Designing a helical minibinder against a phasin family protein

The site on this phasin family protein is a long helical surface where aliphatic and aromatic side chains are interspersed with polar and charged ones. A binder has to shield the oily patches from water while leaving the polar groups solvated or paired. The starting design is a minibinder of 83 residues that lays two helices along this surface.

Target sequence: MEYKDFLETMRSFYKMGFGVSKTSLDLMKVAADSYVSLYEVYLRQVVPSEVFDSVKKSVEMYSESQAKVFENFRKLLDQLEKQQDEIFKRMIELTEKAQKKEKQ

Starting binder sequence: ENFKDSFTTFFKFMQDFINFLMRFLKFDEKLVEDYKEDHDDDDAEELLKVLKKMRKEVDALSAELKDNKKNFKAFFEFFEEFL

Here is the predicted structure of the unmutated complex.
Amino acid sequence: MEYKDFLETMRSFYKMGFGVSKTSLDLMKVAADSYVSLYEVYLRQVVPSEVFDSVKKSVEMYSESQAKVFENFRKLLDQLEKQQDEIFKRMIELTEKAQKKEKQ
Amino acid sequence: ENFKDSFTTFFKFMQDFINFLMRFLKFDEKLVEDYKEDHDDDDAEELLKVLKKMRKEVDALSAELKDNKKNFKAFFEFFEEFL
């Protein structure tokens, strides 16, 4: 197995790791949104009708806070994957330079 | 009741993500620092600056998660007396 083929295999592993992480985050977001909706339905069944507008507003405020966390997590994962690609590319370039230098 | 447990699981999951990202960034920083030390490369210094900026972004995300947890506590406790 050539060193370059080994490095490309390692790149495939961490790309898969980032892919799984993004998918897990997306699924957790769907679940979290669903729990917030179920909680609102439950609250409407147990609180007086006079507070329904307060329930709706509180749910909306919390949902916005939660969505911001997921959005920033997703952006950070994308940025981290790009940086890992750059680091890996630099490690390949370093290895190729060392091999050429030794042959000269 | 079950909702409280579900949100506790959510916050633990997100905190574990933050801890993972921080460990990953520290590993990358060490890798680039070792490269820079061996080669005295200006491009490596720029890459270090980007990684340190990303660590600040992870800290900001941790603060946002703490705020979201605080908002959940306020949201849940406000309606607790009706439950």

All structures and binding effects here are computed estimates that experiments would have to confirm. Each candidate is made from the running best, initially the starting design, and compared with it.

Candidate 1. The binder changes F to Y at position 11 and L to V at position 83. F11 only grazes target Y62, while L83, at the end of the chain, rests on target Y42. The variant's predicted grip is about as tight as before, and the starting design stays. Y11 finds no steady partner and V83 just brushes Y42, suggesting that neither original side chain contributes much.

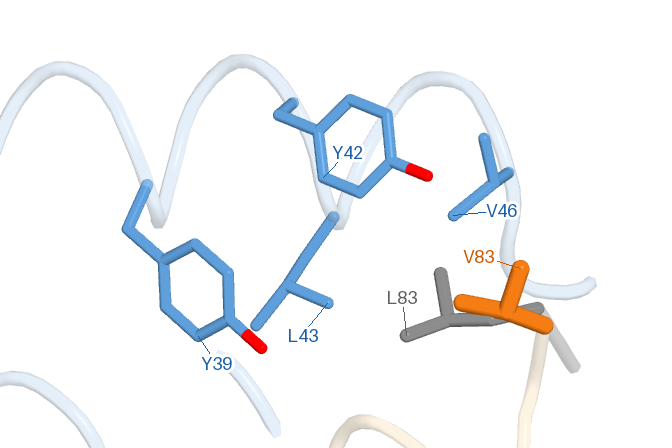
L to V at position 83, with the old side chain in gray, the new one in orange and target Y39, Y42, L43 and V46 in blue. These views use one predicted model apiece and draw its polar contacts as dashes; only those that persist from model to model count as bonds in the text.

Candidate 2. The mutation is F to Y at position 76, in the second helix, where F76 lies against target Y39. The bottom line is improved predicted binding, and this becomes the running best. Y76 lies against the same residue, so the contacts do not explain the gain. A hydroxyl may suit a partly exposed ring.

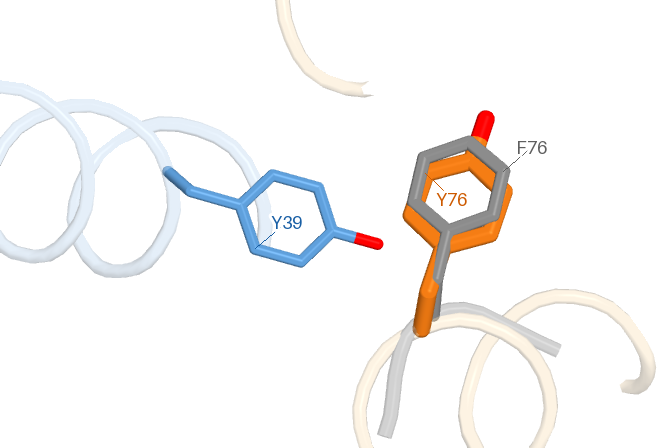
F to Y at position 76, beside target Y39.

Candidate 3. F to S at position 79 comes with L to N at position 83. F79, late in the second helix, covers target L43, V55 and S58, and L83 now skims target V46. Checked in silico, the pair looks like a downgrade. S79 hydrogen-bonds to target Y39 and keeps L43 but gives up V55 and S58, while N83 makes only glancing contacts. Lost nonpolar coverage is a plausible cause, though the two mutations are not separated.

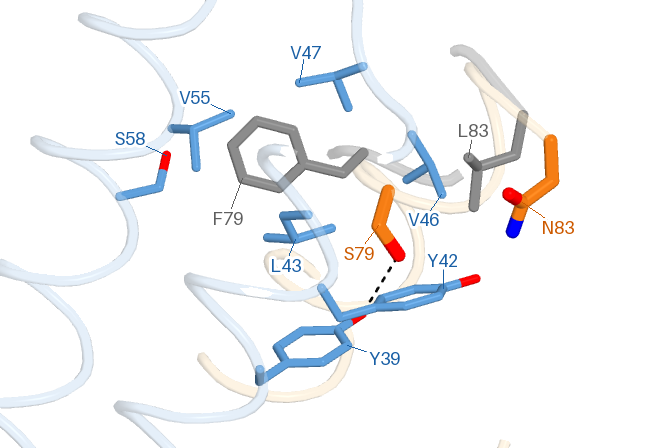
F to S at position 79 and L to N at position 83, with target Y39, Y42, L43, V46, V47, V55 and S58.

Candidate 4. F to W at position 75 enlarges a second-helix ring that sits among target Y39, S58, V59 and Y62. When binding is evaluated, the mutation is predicted to hurt. W75 keeps those partners, reaches target V36 and hydrogen-bonds to S58, so the contacts alone do not account for the loss. The larger indole may fit only with strain.

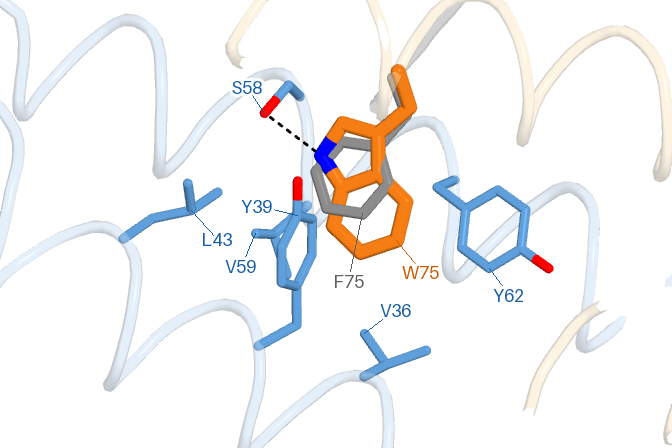
F to W at position 75, among target V36, Y39, L43, S58, V59 and Y62.

Candidate 5. The mutation is F to L at position 3, at the start of the first helix, where the ring meets target L38, Y39 and Y42. Assuming the binder acquires it, the complex is expected to be less stable. L3 touches target Y35 instead. A broad, flat ring probably suits this tyrosine-rich patch better than a branched aliphatic group.

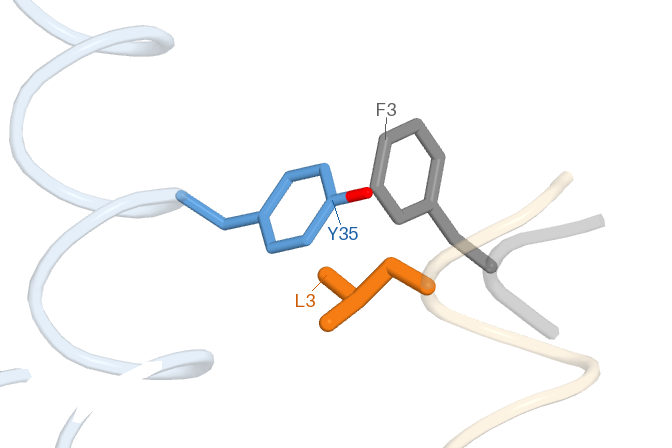
F to L at position 3, near target Y35, with the old binder laid onto the new pose.

Candidate 6. D to Y at position 28 replaces a first-helix carboxylate that lightly touches target Q84 and I87. The variant's modelled grip is looser than before. Y28 contacts target L7, I87 and M91, but the binder shifts, and its F3 leaves target L38, Y39 and Y42. Making room for a bulky ring here seems to disturb the fit farther along the helix.

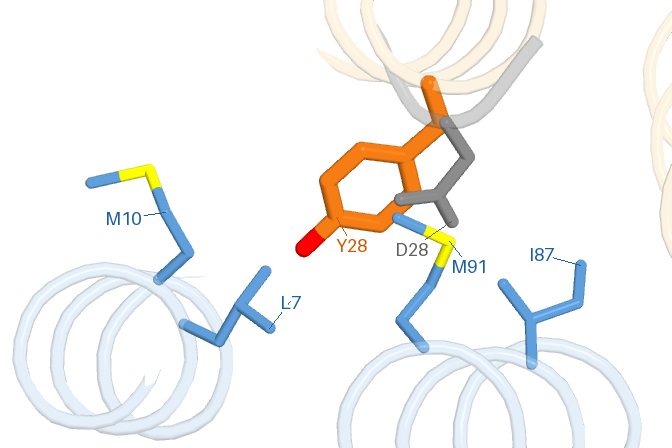
D to Y at position 28, with target L7, M10, I87 and M91 and the old binder superimposed on the new pose.

Candidate 7. Y to W at position 76 is paired with F to I at position 79. Y76 leans on target Y39, and F79 on target L43, V55 and S58. The computed bottom line is poorer binding. W76 moves to target Y35 and I79 to Y39, so neither covers the patch that F79 occupies in the running best. That gap may be the cost, but either mutation could be responsible.

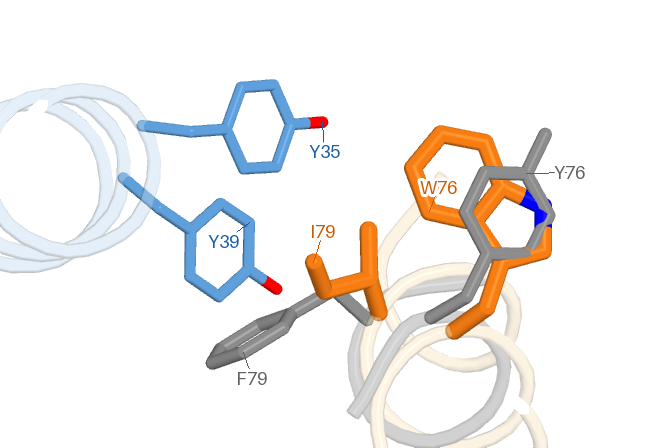
Y to W at position 76 and F to I at position 79, near target Y35 and Y39, with the old binder laid onto the new pose.

Candidate 8. F to M at position 3 puts a flexible thioether in place of the ring touching target L38, Y39 and Y42. In silico, this looks like a step down. M3 retains L38 and Y39 but misses Y42. Since leucine also falls short, hydrophobicity alone appears insufficient here, and aromatic shape probably matters.

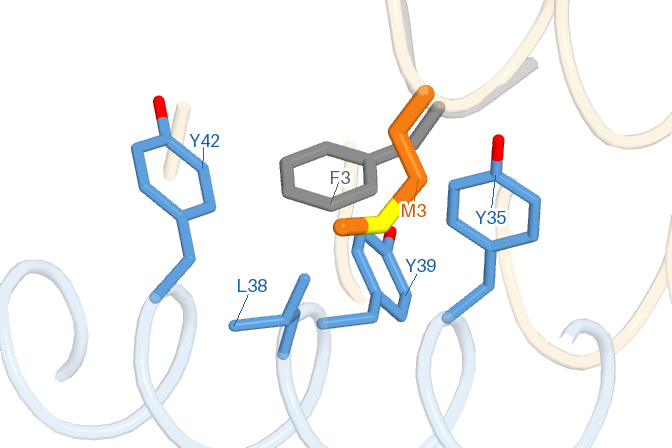
F to M at position 3, beside target Y35, L38, Y39 and Y42.

Candidate 9. I to L at position 18, midway along the first helix, moves the branch point of a side chain resting on target F73. Evaluation predicts that this hurts binding. L18 has no lasting target contact, and binder F10 and M14 lose target A32 and L25, respectively. Isoleucine and leucine are the same size, so shape is the likely difference.

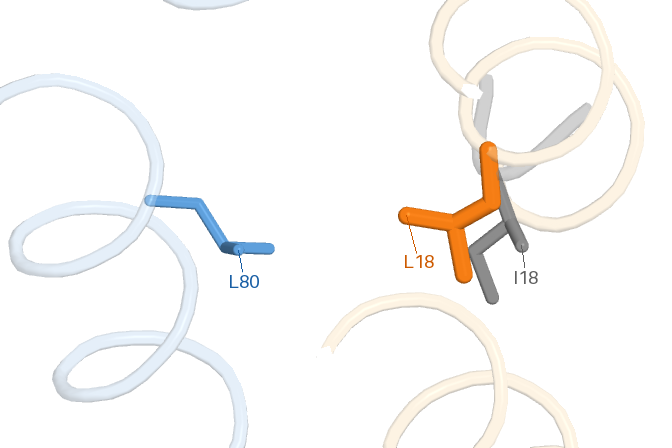
I to L at position 18, with target L80 and the old binder superimposed on the new pose.

Candidate 10. The mutation is F to M at position 10, where the first helix presses against target M28, A32 and F70. With it, the complex is expected to be more stable, and M10 joins Y76 in the running best. M10 keeps M28 and A32, while binder F7 gains A32 and binder M14 gains M28. Binder F3 trades target L38 and Y42 for Y35. The flexible methionine may let its neighbours settle closer.

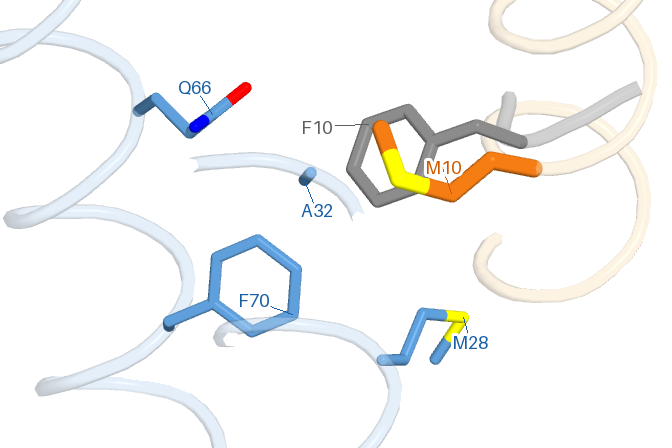
F to M at position 10, among target M28, A32, Q66 and F70.

Candidate 11. F to L at position 79 alters the side chain covering target L43, V55 and S58, this time alone. The variant's grip is predicted to loosen. L79 touches target Y39 and L43 but no longer reaches V55 or S58, and binder F75 and Y76 both come away from Y39. Spanning this patch probably takes the reach of an aromatic ring.

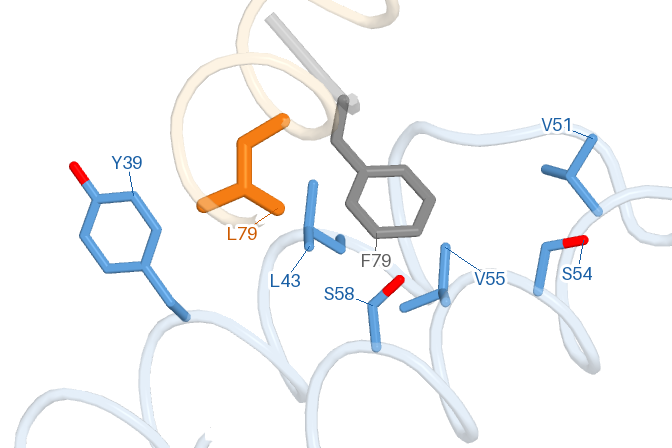
F to L at position 79, with target Y39, L43, V51, S54, V55 and S58.

Candidate 12. Y to F at position 76 removes the hydroxyl from the ring lying on target Y39. The bottom line is poorer predicted binding, so Y76 stays. F76 still meets Y39, but a hydrogen bond between binder N68 and target Y62 disappears. The result agrees with candidate 2, and the hydroxyl may act indirectly, by influencing how the helix sits.

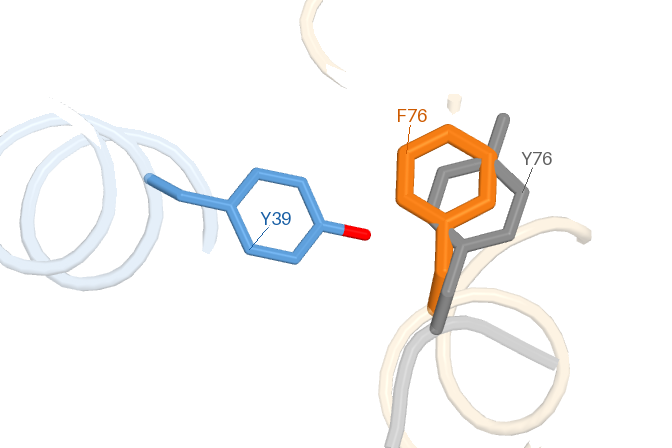
Y to F at position 76, beside target Y39.

Candidate 13. Y to D at position 35 comes with F to Y at position 79. Binder Y35, late in the first helix, touches target L94, and F79 covers target L43, V55 and S58. Checked in silico, the pair looks like an upgrade, and both enter the running best. D35 forms a salt bridge with target R90, which binder D43 relinquishes. Y79 keeps the old packing and adds hydrogen bonds to target S54 and S58 and to the backbone of S54 and V55. Either mutation, or both, could supply the gain.

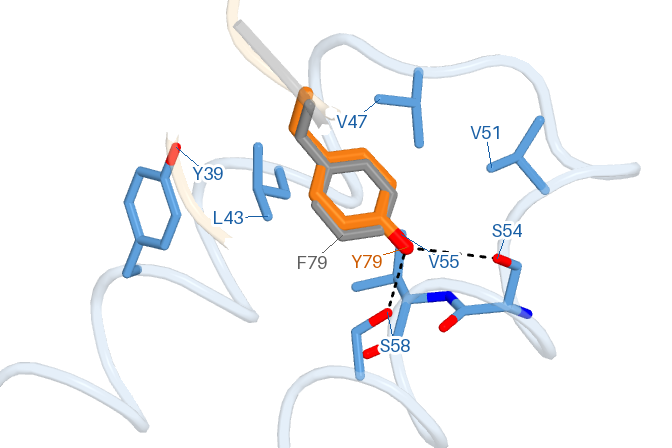
F to Y at position 79, among target Y39, L43, V47, V51, S54, V55 and S58.

Candidate 14. F to D at position 24 replaces a first-helix ring that sits against target F18, L80 and Q84. On evaluation, predicted binding is hurt severely. The binder cannot be placed reliably, so no new contacts can be assigned. The likely reason is that a small charged group leaves a largely oily patch unfilled and is costly to remove from water.

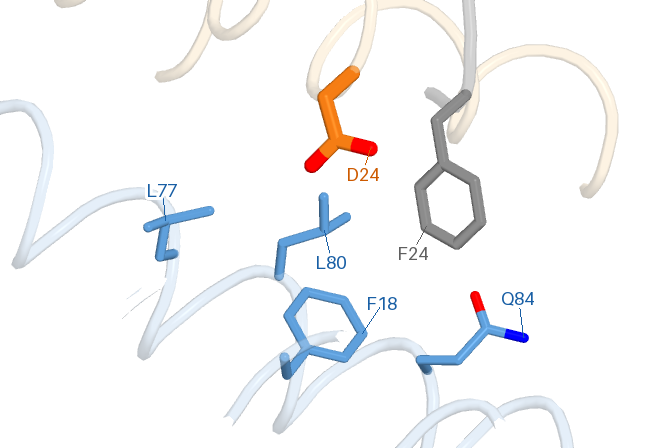
F to D at position 24, near target F18, L77, L80 and Q84, with the variant laid onto the earlier design's pose.

Candidate 15. The mutation is F to K at position 78, a second-helix residue that only brushes target S54. Once the binder acquires it, the complex is predicted to be more stable, and K78 is carried forward. It hydrogen-bonds to target S58, and neighbouring Y79 gains target V51. A long polar side chain probably suits this serine-lined edge better than a scarcely used ring.

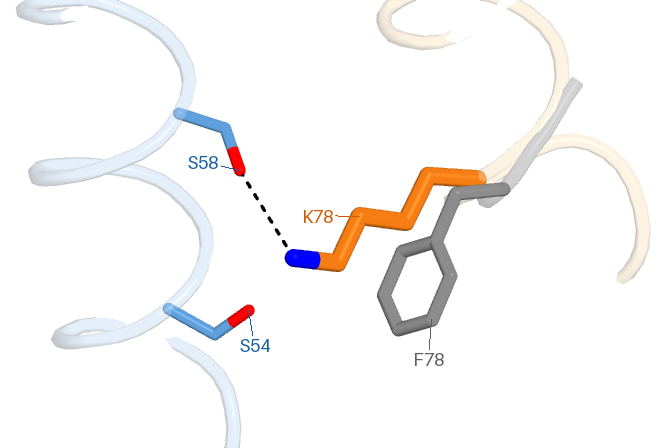
F to K at position 78, beside target S54 and S58.

Candidate 16. D to L at position 28 removes the charge from a residue that now rests on target I87. The variant's predicted grip is much the same, so D28 stays. L28 contacts target Q84 and I87 and nearby packing grows, but binder H39 loses a backbone hydrogen bond to target R90. These changes may cancel. The charge appears dispensable, which points to bulk or shape as tyrosine's problem in candidate 6.

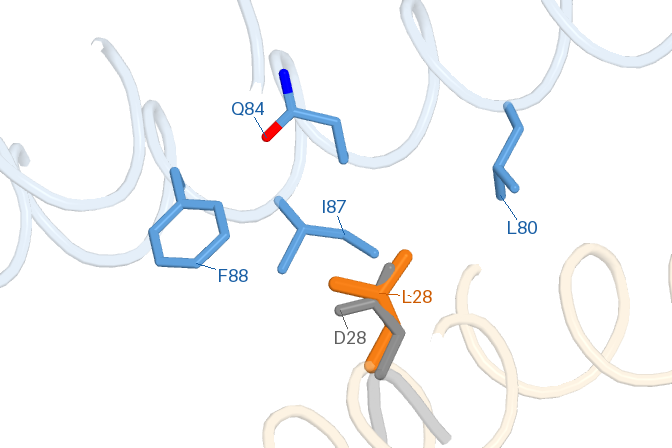
D to L at position 28, with target L80, Q84, I87 and F88.

Candidate 17. L to A at position 61 shortens a side chain in the middle of the second helix that meets target N72 and F73. The computed bottom line is binding essentially unaffected, and the running best keeps L61. A61 still touches F73, while contacts elsewhere are both gained and lost. Leucine's extra bulk seems to add little here.

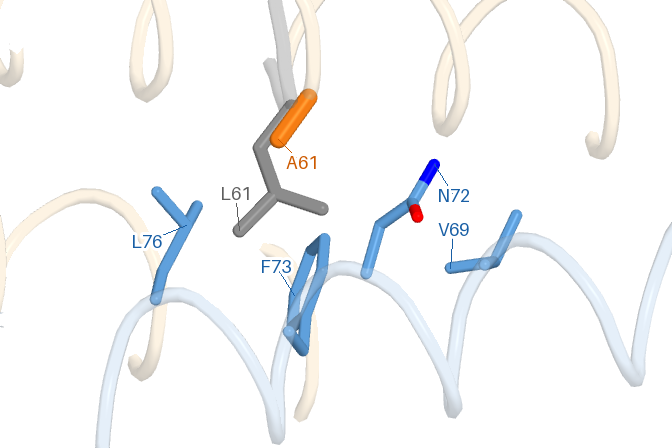
L to A at position 61, near target V69, N72, F73 and L76.

Candidate 18. L to K at position 21 is combined with F to E at position 75. L21, in the first helix, lies on target F73 and L77, and F75 sits among target Y39, S58, V59 and Y62. In silico, the pair looks like a large downgrade. The binder adopts a different pose, with K21 against target L80 and Q83, hydrogen-bonding to Q84 and the L80 backbone, and E75 scarcely reaching target S65. Charges probably cannot be buried in the original nonpolar sites, though each mutation's share is unknown.

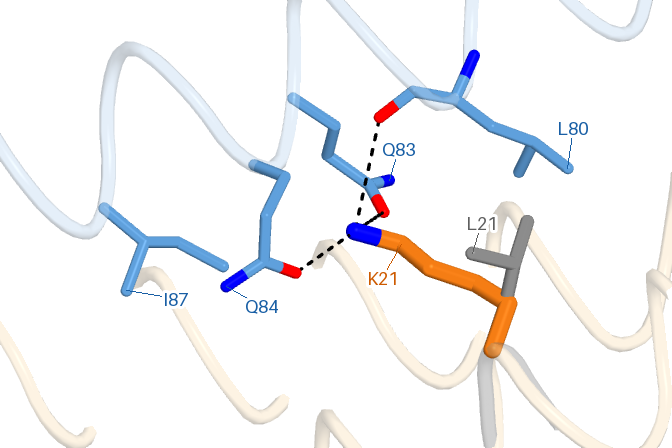
L to K at position 21, with target L80, Q83, Q84 and I87 and the old binder laid onto the new pose.

The overall best is candidate 15. It carries F to M at position 10, Y to D at position 35, F to Y at position 76, F to K at position 78 and F to Y at position 79. It is predicted to bind far better than the starting design, and its interface is modelled with confidence.

Final binder sequence: ENFKDSFTTMFKFMQDFINFLMRFLKFDEKLVEDDKEDHDDDDAEELLKVLKKMRKEVDALSAELKDNKKNFKAFYEKYEEFL

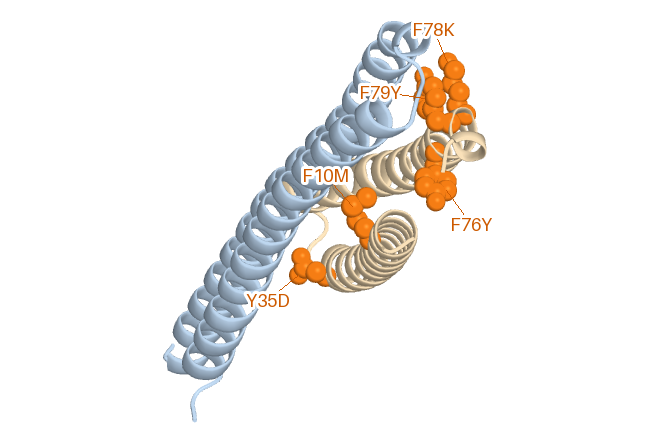
The whole final complex, with the target in pale blue, the binder in pale orange and side chains that differ from the start as orange spheres.

Against this target, the predictions favor a long, closely fitted nonpolar face. On the binder's first helix, that means an aromatic ring at position 3 beside the target's tyrosines, flexible methionine at 10 against target M28, isoleucine at 18 on target F73, and phenylalanine at 24 against target F18 and L80. On the second helix, they favor phenylalanine at 75, tyrosine at 76 on target Y39, and an aromatic ring at 79 spanning target L43, V55 and S58.

Polar groups are favored where the target offers a partner, as with lysine at binder position 78 beside target S58. The Y79 hydroxyl and the salt bridge from D35 to target R90 fit this pattern, although they are supported only as a pair. Position 61 tolerates alanine and position 28 tolerates leucine, without predicted gain. The predictions argue against charge in the nonpolar face, most clearly at 24 and jointly at 21 and 75, and against aliphatic replacements at 3 and 79. They also disfavor tyrosine at 28 and tryptophan at 75, where a larger side chain touches more of the target yet weakens predicted binding.